# Designing a minibinder for a Pectobacterium ProQ/FINO family protein

Target, a ProQ/FINO family protein from Pectobacterium: MADKEPARTASSAPLTTGLQRISLHQSLSRICSIWPLLWPGWKRRRFRPVVIGIAQQMHQWLKDHPDSPLTHGEIVRVMRFVTNQLGYLEQMTAGASRYDLDGQPATIVTAEEALFSQTRIEAIHKQIALRKANSKECDQREPDRAD

Starting minibinder: NYSPFEYHVYLMFINMGLSEKEAKEILYDLKTDPKDKELFKSLKEQYKKSKSFEEFYKWFNRL

Co-folded model of the target and the binder:
């Protein structure tokens, strides 16, 4: 360990230091232990859509529970991970249910929200295609003619 | 003290309901913790693409 740790961030303490931020899986486990109905399939990386503002609710819960091992940074990292999954984004279709912290369908994905999700999906696919095109470009040099 | 990018990340957390202390702590962690390096980079890349704070905030929070 570094020269010393604050007492609240000792190795047995909650994930309150950078050294404890090695595993996204551990952060997901903490979130899904606090809200066990939110993402029942989280261990299989299946994340159903959630209500807009859910991260704000998680942050507010932490402010009300200062002894929790969960940190604000873990919420930020987990929400970015989940909302960047193609499997999450593909479920964000108009009329799909959005679930609250209690696992109840509380709101609906609007057409505008579905369009926003589709734009992000397209950006991800464009990046994949650019990587593929760059690999094909190298292969299309026709090595038997390079001499 | 903050670049425009850093200020807008801070402001994003304020708008999500965090206190100034909490927002400063998260921003500091994002800037300094090696495990947050990819997240911080992705925030910066999206900030550059965004026309406004509202567009950046929606990108972060709308999904």
């Amino acid at each position: 360990m570094a020269d010393k740790e604050p007492a609240r961030t000792a190795s047995s303490a909650p994930l309150t230091t950078g050294l404890q931020r090695i595993s996204l899986h551990q952060s997901l486990s903490r979130i899904c232990s606090i809200w066990p109905l939110l993402w029942p399939g989280w261990k299989r990386r299946r994340f159903r859509p959630v209500v807009i503002g859910i991260a704000q609710q998680m942050h507010q819960w932490l402010k009300d529970h200062p002894d929790s091992p969960l940190t604000h940074g873990e919420i930020v990292r987990v929400m970015r991970f989940v909302t960047n999954q193609l499997g999450y984004l593909e479920q964000m279709t108009a009329g799909a249910s959005r679930y609250d912290l209690d696992g109840q369908p509380a709101t609906i994905v609007t057409a505008e929200e579905a369009l926003f999700s589709q734009t992000r999906i397209e950006a991800i696919h464009k990046q994949i295609a650019l990587r593929k095109a760059n690999s094909k470009e190298c292969d299309q040099r026709e090595p038997d003619r390079a001499d | 003290n903050y670049s425009p990018f850093e200020y807008h990340v801070y402001l994003m957390f304020i708008n999500m309901g965090l206190s100034e202390k909490e927002a400063k702590e998260i921003l500091y962690d994002l800037k300094t913790d090696p495990k947050d390096k990819e997240l911080f980079k992705s925030l910066k890349e999206q900030y550059k693409k965004s026309k406004s704070f509202e567009e950046f905030y929606k990108w972060f929070n709308r999904l």

All structures here are models, and all effects on binding are predicted from them rather than measured.

## The first loop, second helix and C-terminus

The first variant is p.Met16Arg/p.Leu18Gln/p.Glu22Asp. Binder Met16 rests against target Gln56, Leu18 against target His59 and His72, and Glu22 against target Lys63 and His72. It ranks far worse than the start, with no reliable binding pose. Replacing two hydrophobic side chains with polar ones may undo the packing here, though no swap is tested alone.

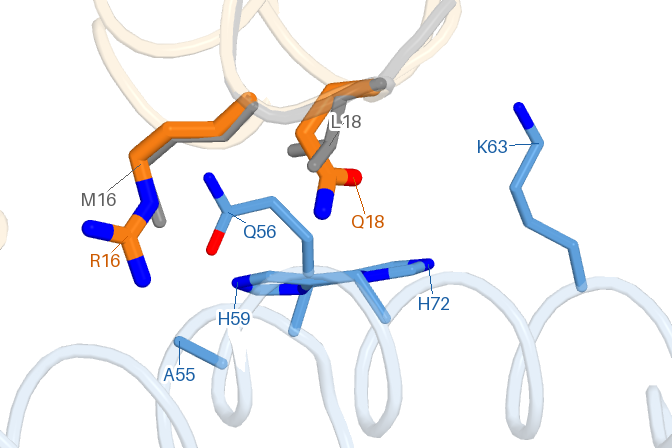
Binder p.Met16Arg/p.Leu18Gln laid onto the starting pose near target Gln56, His59 and His72, with old side chains gray, new ones orange and target residues blue. Each close-up shows one of several predicted models, with close polar atoms joined by dashes; only those that persist from model to model count as bonds in the text.

Next, p.Asp29Leu changes a second-helix residue with no consistent target contact. The variant comes out behind in the prediction, and its placement is uncertain. The contacts do not explain why.

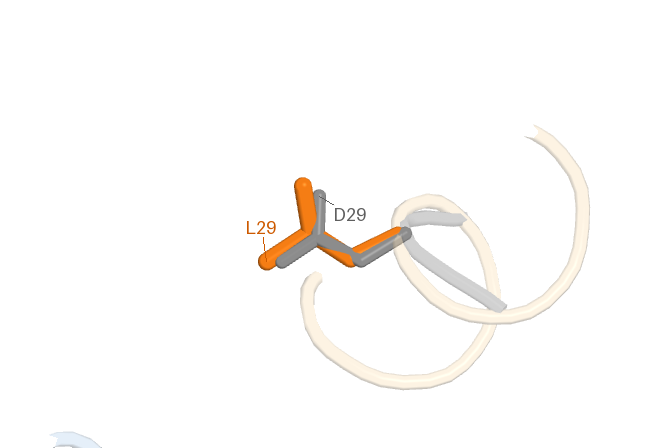
Binder p.Asp29Leu laid onto the starting pose, with no target residue close enough to draw.

In p.Ile26Met, the outgoing isoleucine lies against target His72. This swap is predicted to destabilize the complex and yields no dependable pose. Methionine is also hydrophobic, so the site may prefer isoleucine's stiffer, branched shape.

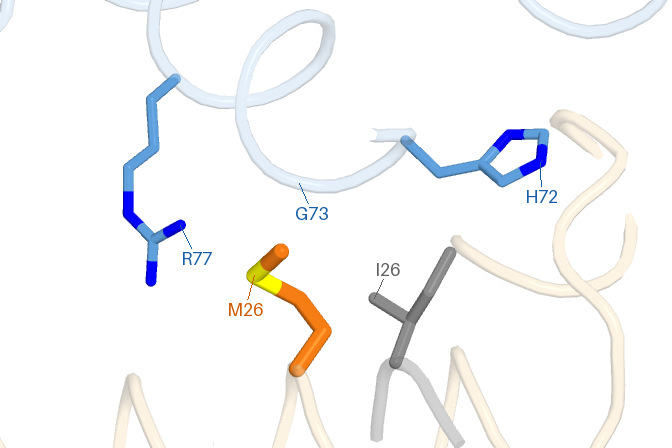
Binder p.Ile26Met beside target His72, Gly73 and Arg77.

The variant p.Lys58Pro/p.Leu63Phe pairs a noncontacting fourth-helix position with the binder's last residue. Leu63 nestles against target Thr83, Leu89 and Phe116, and its backbone hydrogen-bonds to target Tyr88 and Arg98. The pair ranks worse, without a trustworthy pose. Proline could disrupt the helix, or phenylalanine could crowd the site.

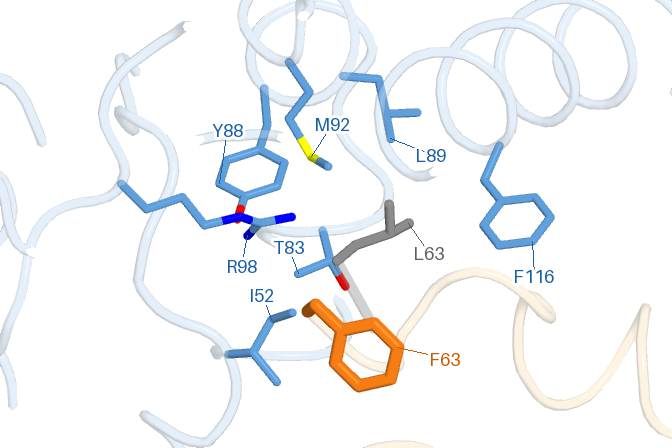
Binder p.Leu63Phe among target Thr83, Tyr88, Leu89, Arg98 and Phe116.

With p.Lys31Ala, a second-helix lysine that makes no lasting target contact is shortened. The variant comes out ahead in the prediction and becomes the running best. Ala31 also stays off the target, but binder Glu22 gains a hydrogen bond to target His72. The benefit is probably indirect, perhaps reflecting alanine's preference for helices.

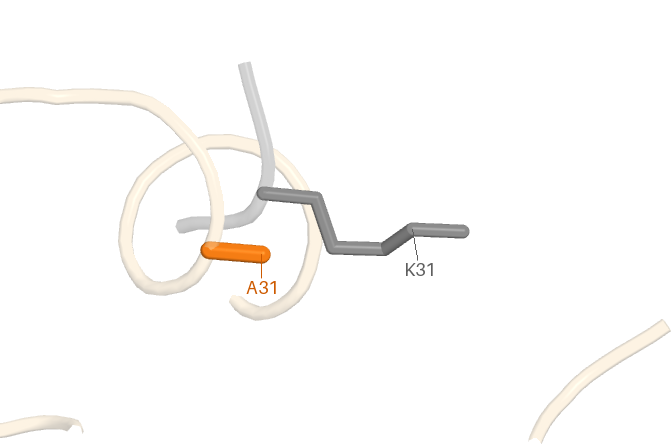
Binder p.Lys31Ala, with no target residue within drawing range.

On that background comes p.Glu22Ile/p.Leu63Lys. Binder Glu22 touches and hydrogen-bonds to target His72, while Leu63 keeps its earlier partners and also meets target Ser117. The variant ranks far worse and cannot be placed reliably. Isoleucine cannot supply the side-chain hydrogen bond, and lysine brings charge to a largely nonpolar site, so either could be responsible.

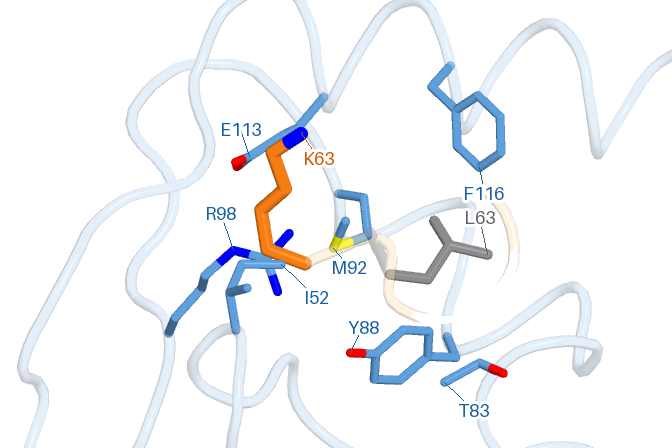
Binder p.Leu63Lys laid onto the running best's pose near target Thr83, Tyr88, Arg98 and Phe116.

Neither second-helix residue replaced in p.Leu27Val/p.Thr32Asp has a persistent target contact. The swaps are predicted to destabilize the complex severely, leaving its geometry unresolved. Interface contacts offer no explanation, although a disturbed binder fold is possible.

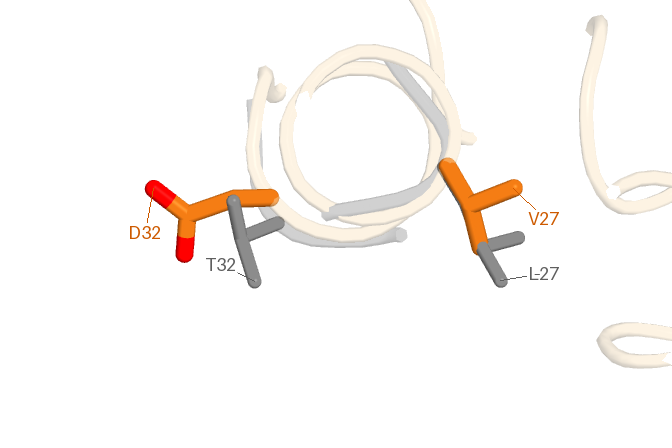
Binder p.Leu27Val/p.Thr32Asp laid onto the running best's pose, with no target residue near enough to show.

## Around target Gln56, Arg77 and Arg80

The swap p.Tyr57Met removes a fourth-helix tyrosine that hydrogen-bonds to target Gln56. It comes out far behind in the prediction, and no credible pose emerges. Methionine lacks both the hydroxyl and the ring, and either loss may matter.

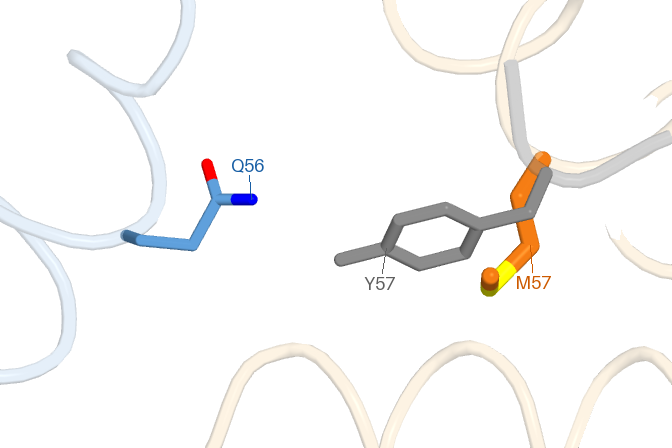
Binder p.Tyr57Met laid onto the running best's pose beside target Gln56.

In p.Leu18Ile/p.Ser42Glu, the old leucine sits against target His59 and His72, while the third-helix serine has no regular partner on the target. This variant ranks far better and takes over as the running best. Ile18 keeps both histidine contacts, binder Met16 now reaches target His59, and Glu42 forms salt bridges with target Arg80 and Arg120. A long acidic side chain meeting these arginines is the likeliest reason, though the isoleucine may contribute.

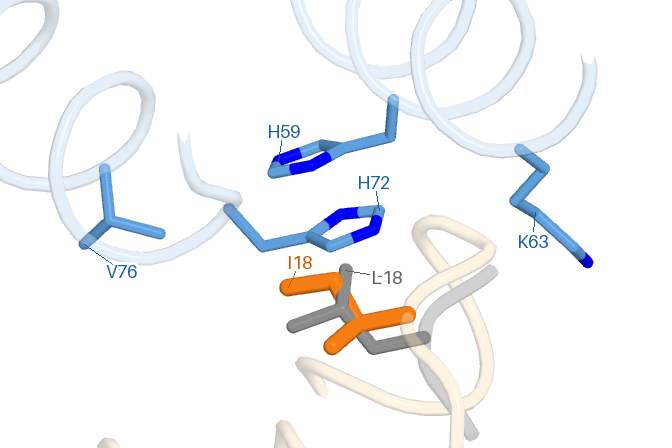
Binder p.Leu18Ile near target His59, Lys63, His72 and Val76.

The swap p.Tyr57Met returns on the new running best, where the tyrosine still hydrogen-bonds to target Gln56. It ranks worse. Met57 makes no steady contact, and a salt bridge gained between binder Arg62 and target Glu112 evidently does not compensate. Losses on both backgrounds suggest that the tyrosine helps anchor the binder.

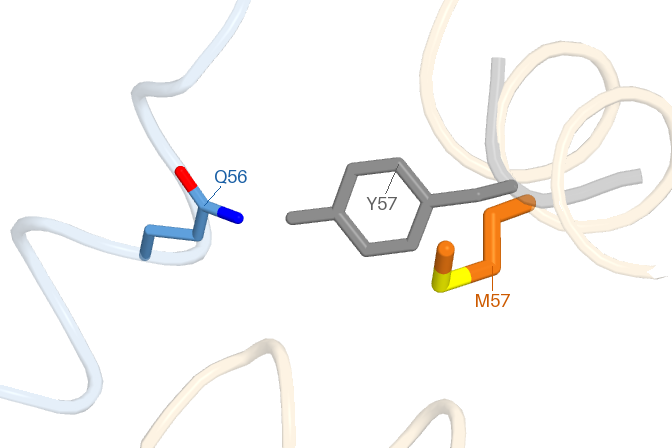
Binder p.Tyr57Met next to target Gln56.

Then comes p.Ile26Thr/p.Lys35Glu/p.Glu42Pro. Binder Ile26 contacts target His72 and Gly73, Lys35 just grazes target Arg21, and Glu42 pairs with target Arg80 and Arg120. The combination is predicted to destabilize the complex greatly and has no reliable pose. Proline cannot make the salt bridges and may bend the third helix, while threonine offers less nonpolar surface; their effects cannot be separated.

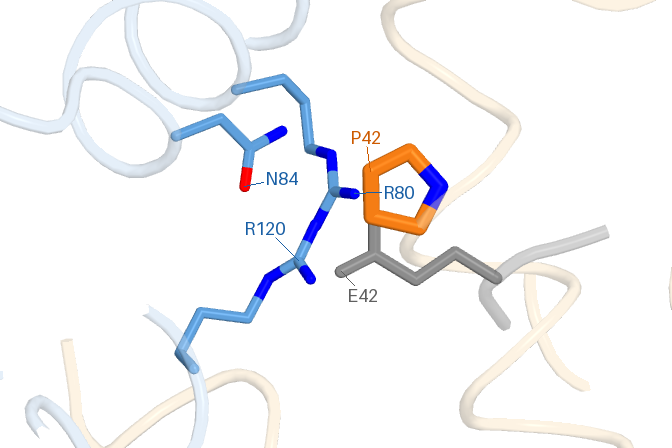
Binder p.Glu42Pro near target Arg80, Asn84 and Arg120.

The variant p.Leu39Ile/p.Lys58Glu alters a leucine leaning on target Arg80 and a lysine with no stable target contact. It is predicted to stabilize the complex, and both swaps join the running best. Ile39 touches target Arg77 as well as Arg80, while Glu58 stays out of contact. Binder Glu42 adds a hydrogen bond to target Asn84, and binder Leu63 reaches target Arg120. Isoleucine may fit the arginines' nonpolar stems better, and extra negative charge may suit this basic surface.

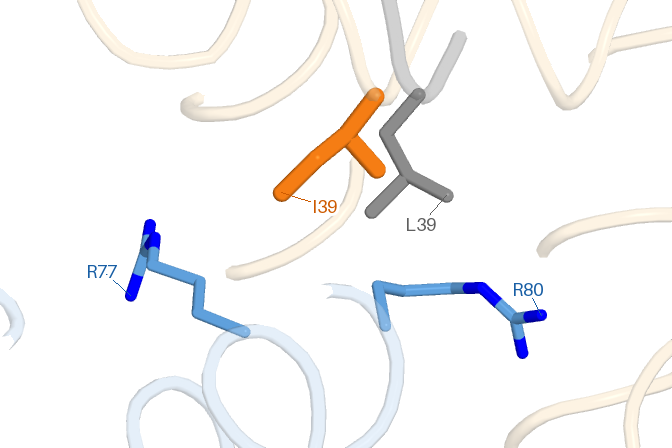
Binder p.Leu39Ile against target Arg77 and Arg80.

In p.Lys37Tyr, the third-helix lysine being replaced does not consistently touch the target. The ranking is essentially unchanged, so the swap is not kept. Tyr37 finds no partner either, and binder Leu63 loses contact with target Ser117 and Arg120, apparently at little cost.

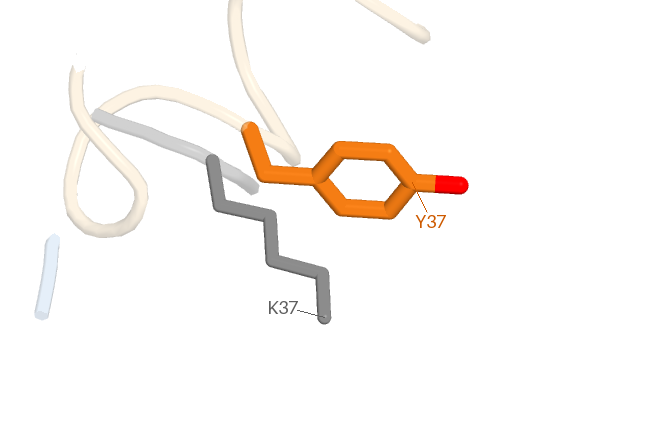
Binder p.Lys37Tyr, with no target residue close enough to appear.

## The central helices and the tail

The variant p.Ile26Glu/p.Asp33Glu/p.Leu63Met changes three contacting residues. Binder Ile26 lies on target His72 and Gly73, Asp33 forms a salt bridge with target Arg21, and Leu63 holds the site around target Thr83, Leu89 and Phe116. It ranks far worse, with an uncertain pose. Putting a charge into the close packing at position 26 is a plausible cause, but the milder swaps could also matter.

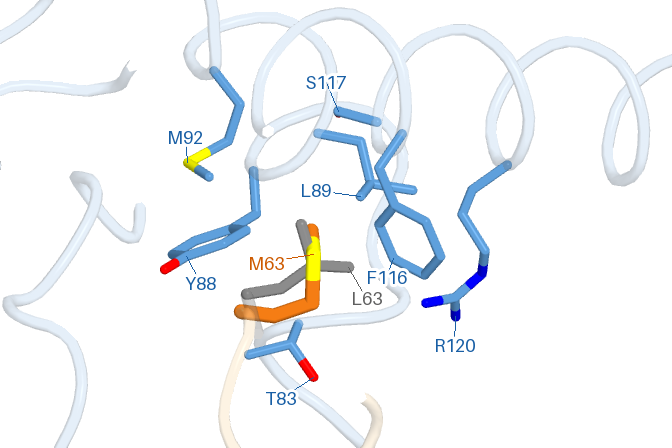
Binder p.Leu63Met among target Thr83, Leu89, Phe116, Ser117 and Arg120.

Next, p.Ile26Ala/p.Ser50Ala trims the isoleucine on target His72 and Gly73, along with a loop serine lacking steady target contacts. The prediction puts it far behind. Ala26 only brushes target Gly73, and Ala50 remains out of contact. Binder Trp59 gains packing on target Arg80, but binder Asp29 loses a salt bridge to target Arg77, and the backbones of binder Phe60 and Arg62 lose hydrogen bonds to target Arg80 and Arg98, respectively. Alanine at 26 may be too small to seat the helix, though the loop swap is not ruled out.

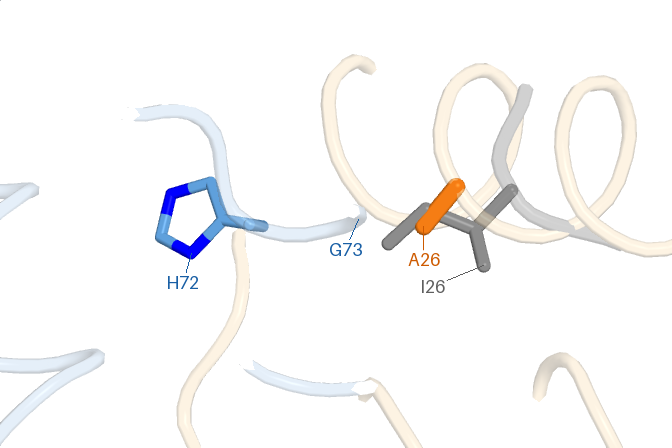
Binder p.Ile26Ala beside target His72 and Gly73.

In p.Ile18Arg/p.Ile39Leu, binder Ile18 starts against target His59 and His72, and Ile39 against target Arg77 and Arg80. The variant ranks far worse and gives no dependable pose. Leu39 was tolerated in earlier designs, so suspicion falls mainly on the long, charged Arg18.

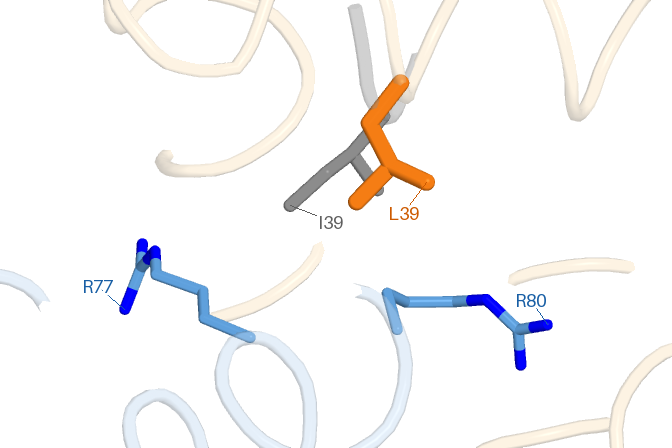
Binder p.Ile39Leu laid onto the running best's pose near target Arg77 and Arg80.

The following variant is p.Glu38Lys/p.Phe60Tyr/p.Leu63Pro. Binder Glu38 has no lasting target contact, and Phe60 both rests on target Arg80 and hydrogen-bonds to it through the backbone. Leu63 touches target Thr83, Leu89, Phe116, Ser117 and Arg120, with backbone bonds to target Tyr88 and Arg98. The set comes out ahead in the prediction and becomes the running best.

Lys38 stays off the target, and Tyr60 keeps the packing without the hydrogen bond. Pro63 moves onto target Val50 and Ile52 while retaining the bond to target Arg98. Binder Asn61 gains a backbone-to-backbone hydrogen bond with target Gly53, binder Trp59 meets target Arg80, and binder Met16 reaches target Ala55. Meanwhile, binder Gly17, Glu22 and Arg62 lose contacts with target Lys63, His72 and Arg98, respectively. A rigid proline may settle the tail on this nonpolar patch, but the credit belongs to the three swaps together.

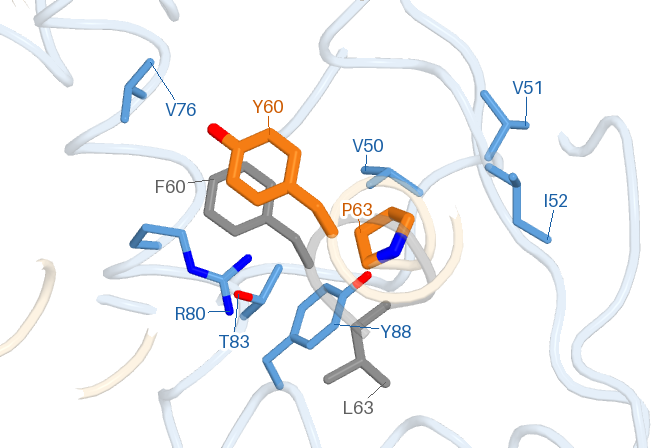
Binder p.Phe60Tyr/p.Leu63Pro near target Val50, Ile52, Arg80 and Tyr88.

The variant p.Asp36Gln/p.Glu42Asn replaces two acids with amides. Binder Asp36 forms salt bridges with target Arg21 and Arg77, and Glu42 with target Arg80 and Arg120, besides hydrogen-bonding to target Asn84. It is predicted to destabilize the complex sharply, and no reliable pose remains. Neutral amides probably cannot substitute for the charge pairing.

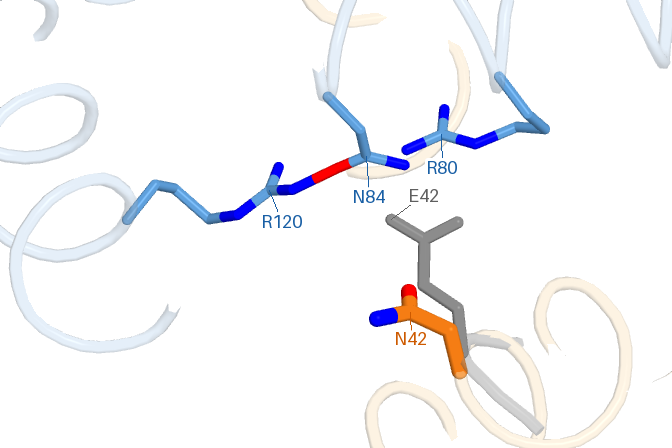
Binder p.Glu42Asn laid onto the running best's pose near target Arg80, Asn84 and Arg120.

## The whole interface

The overall best carries p.Leu18Ile/p.Lys31Ala/p.Glu38Lys/p.Leu39Ile/p.Ser42Glu/p.Lys58Glu/p.Phe60Tyr/p.Leu63Pro. It ranks far better than the start, and its modelled interface is confident.

Final minibinder: NYSPFEYHVYLMFINMGISEKEAKEILYDLATDPKDKKIFKELKEQYKKSKSFEEFYEWYNRP

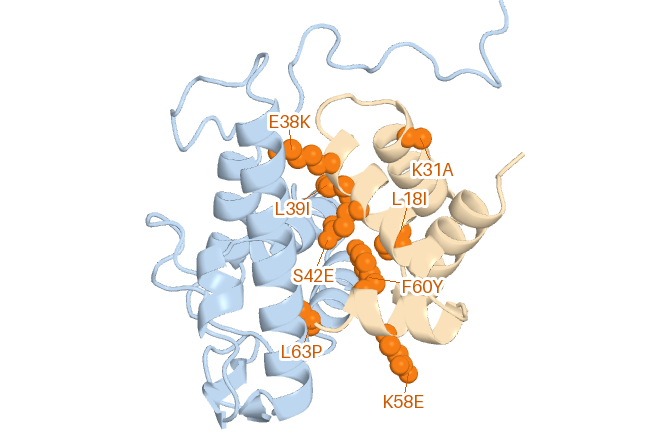
The final complex, with the target pale blue, the binder pale orange and side chains that differ from the start as orange spheres.

The predictions favor acidic residues facing the target's arginines: binder Asp29, Asp33 and Asp36 toward target Arg21 and Arg77, and binder Glu42 toward target Arg80 and Arg120. Beside them, binder Ile39, Trp59 and Tyr60 provide packing against target Arg80.

They also favor branched hydrophobic side chains at binder positions 18 and 26, covering target His59, His72 and Gly73. Binder Phe13 covers target Val76, while binder Met16 and the hydrogen-bonding Tyr57 meet target Gln56. The tail does best in the variant with a terminal proline on target Val50 and Ile52 and backbone bonds to target Gly53 and Arg98.

The models argue against methionine at binder positions 26 or 57. With less certainty, since these swaps came in combinations, they also discourage polar side chains at 18 or 26, shrinking 26, neutralizing 36 and 42, and placing proline within a helix. Even positions away from the target can shift the prediction, so they should not be assumed free to change.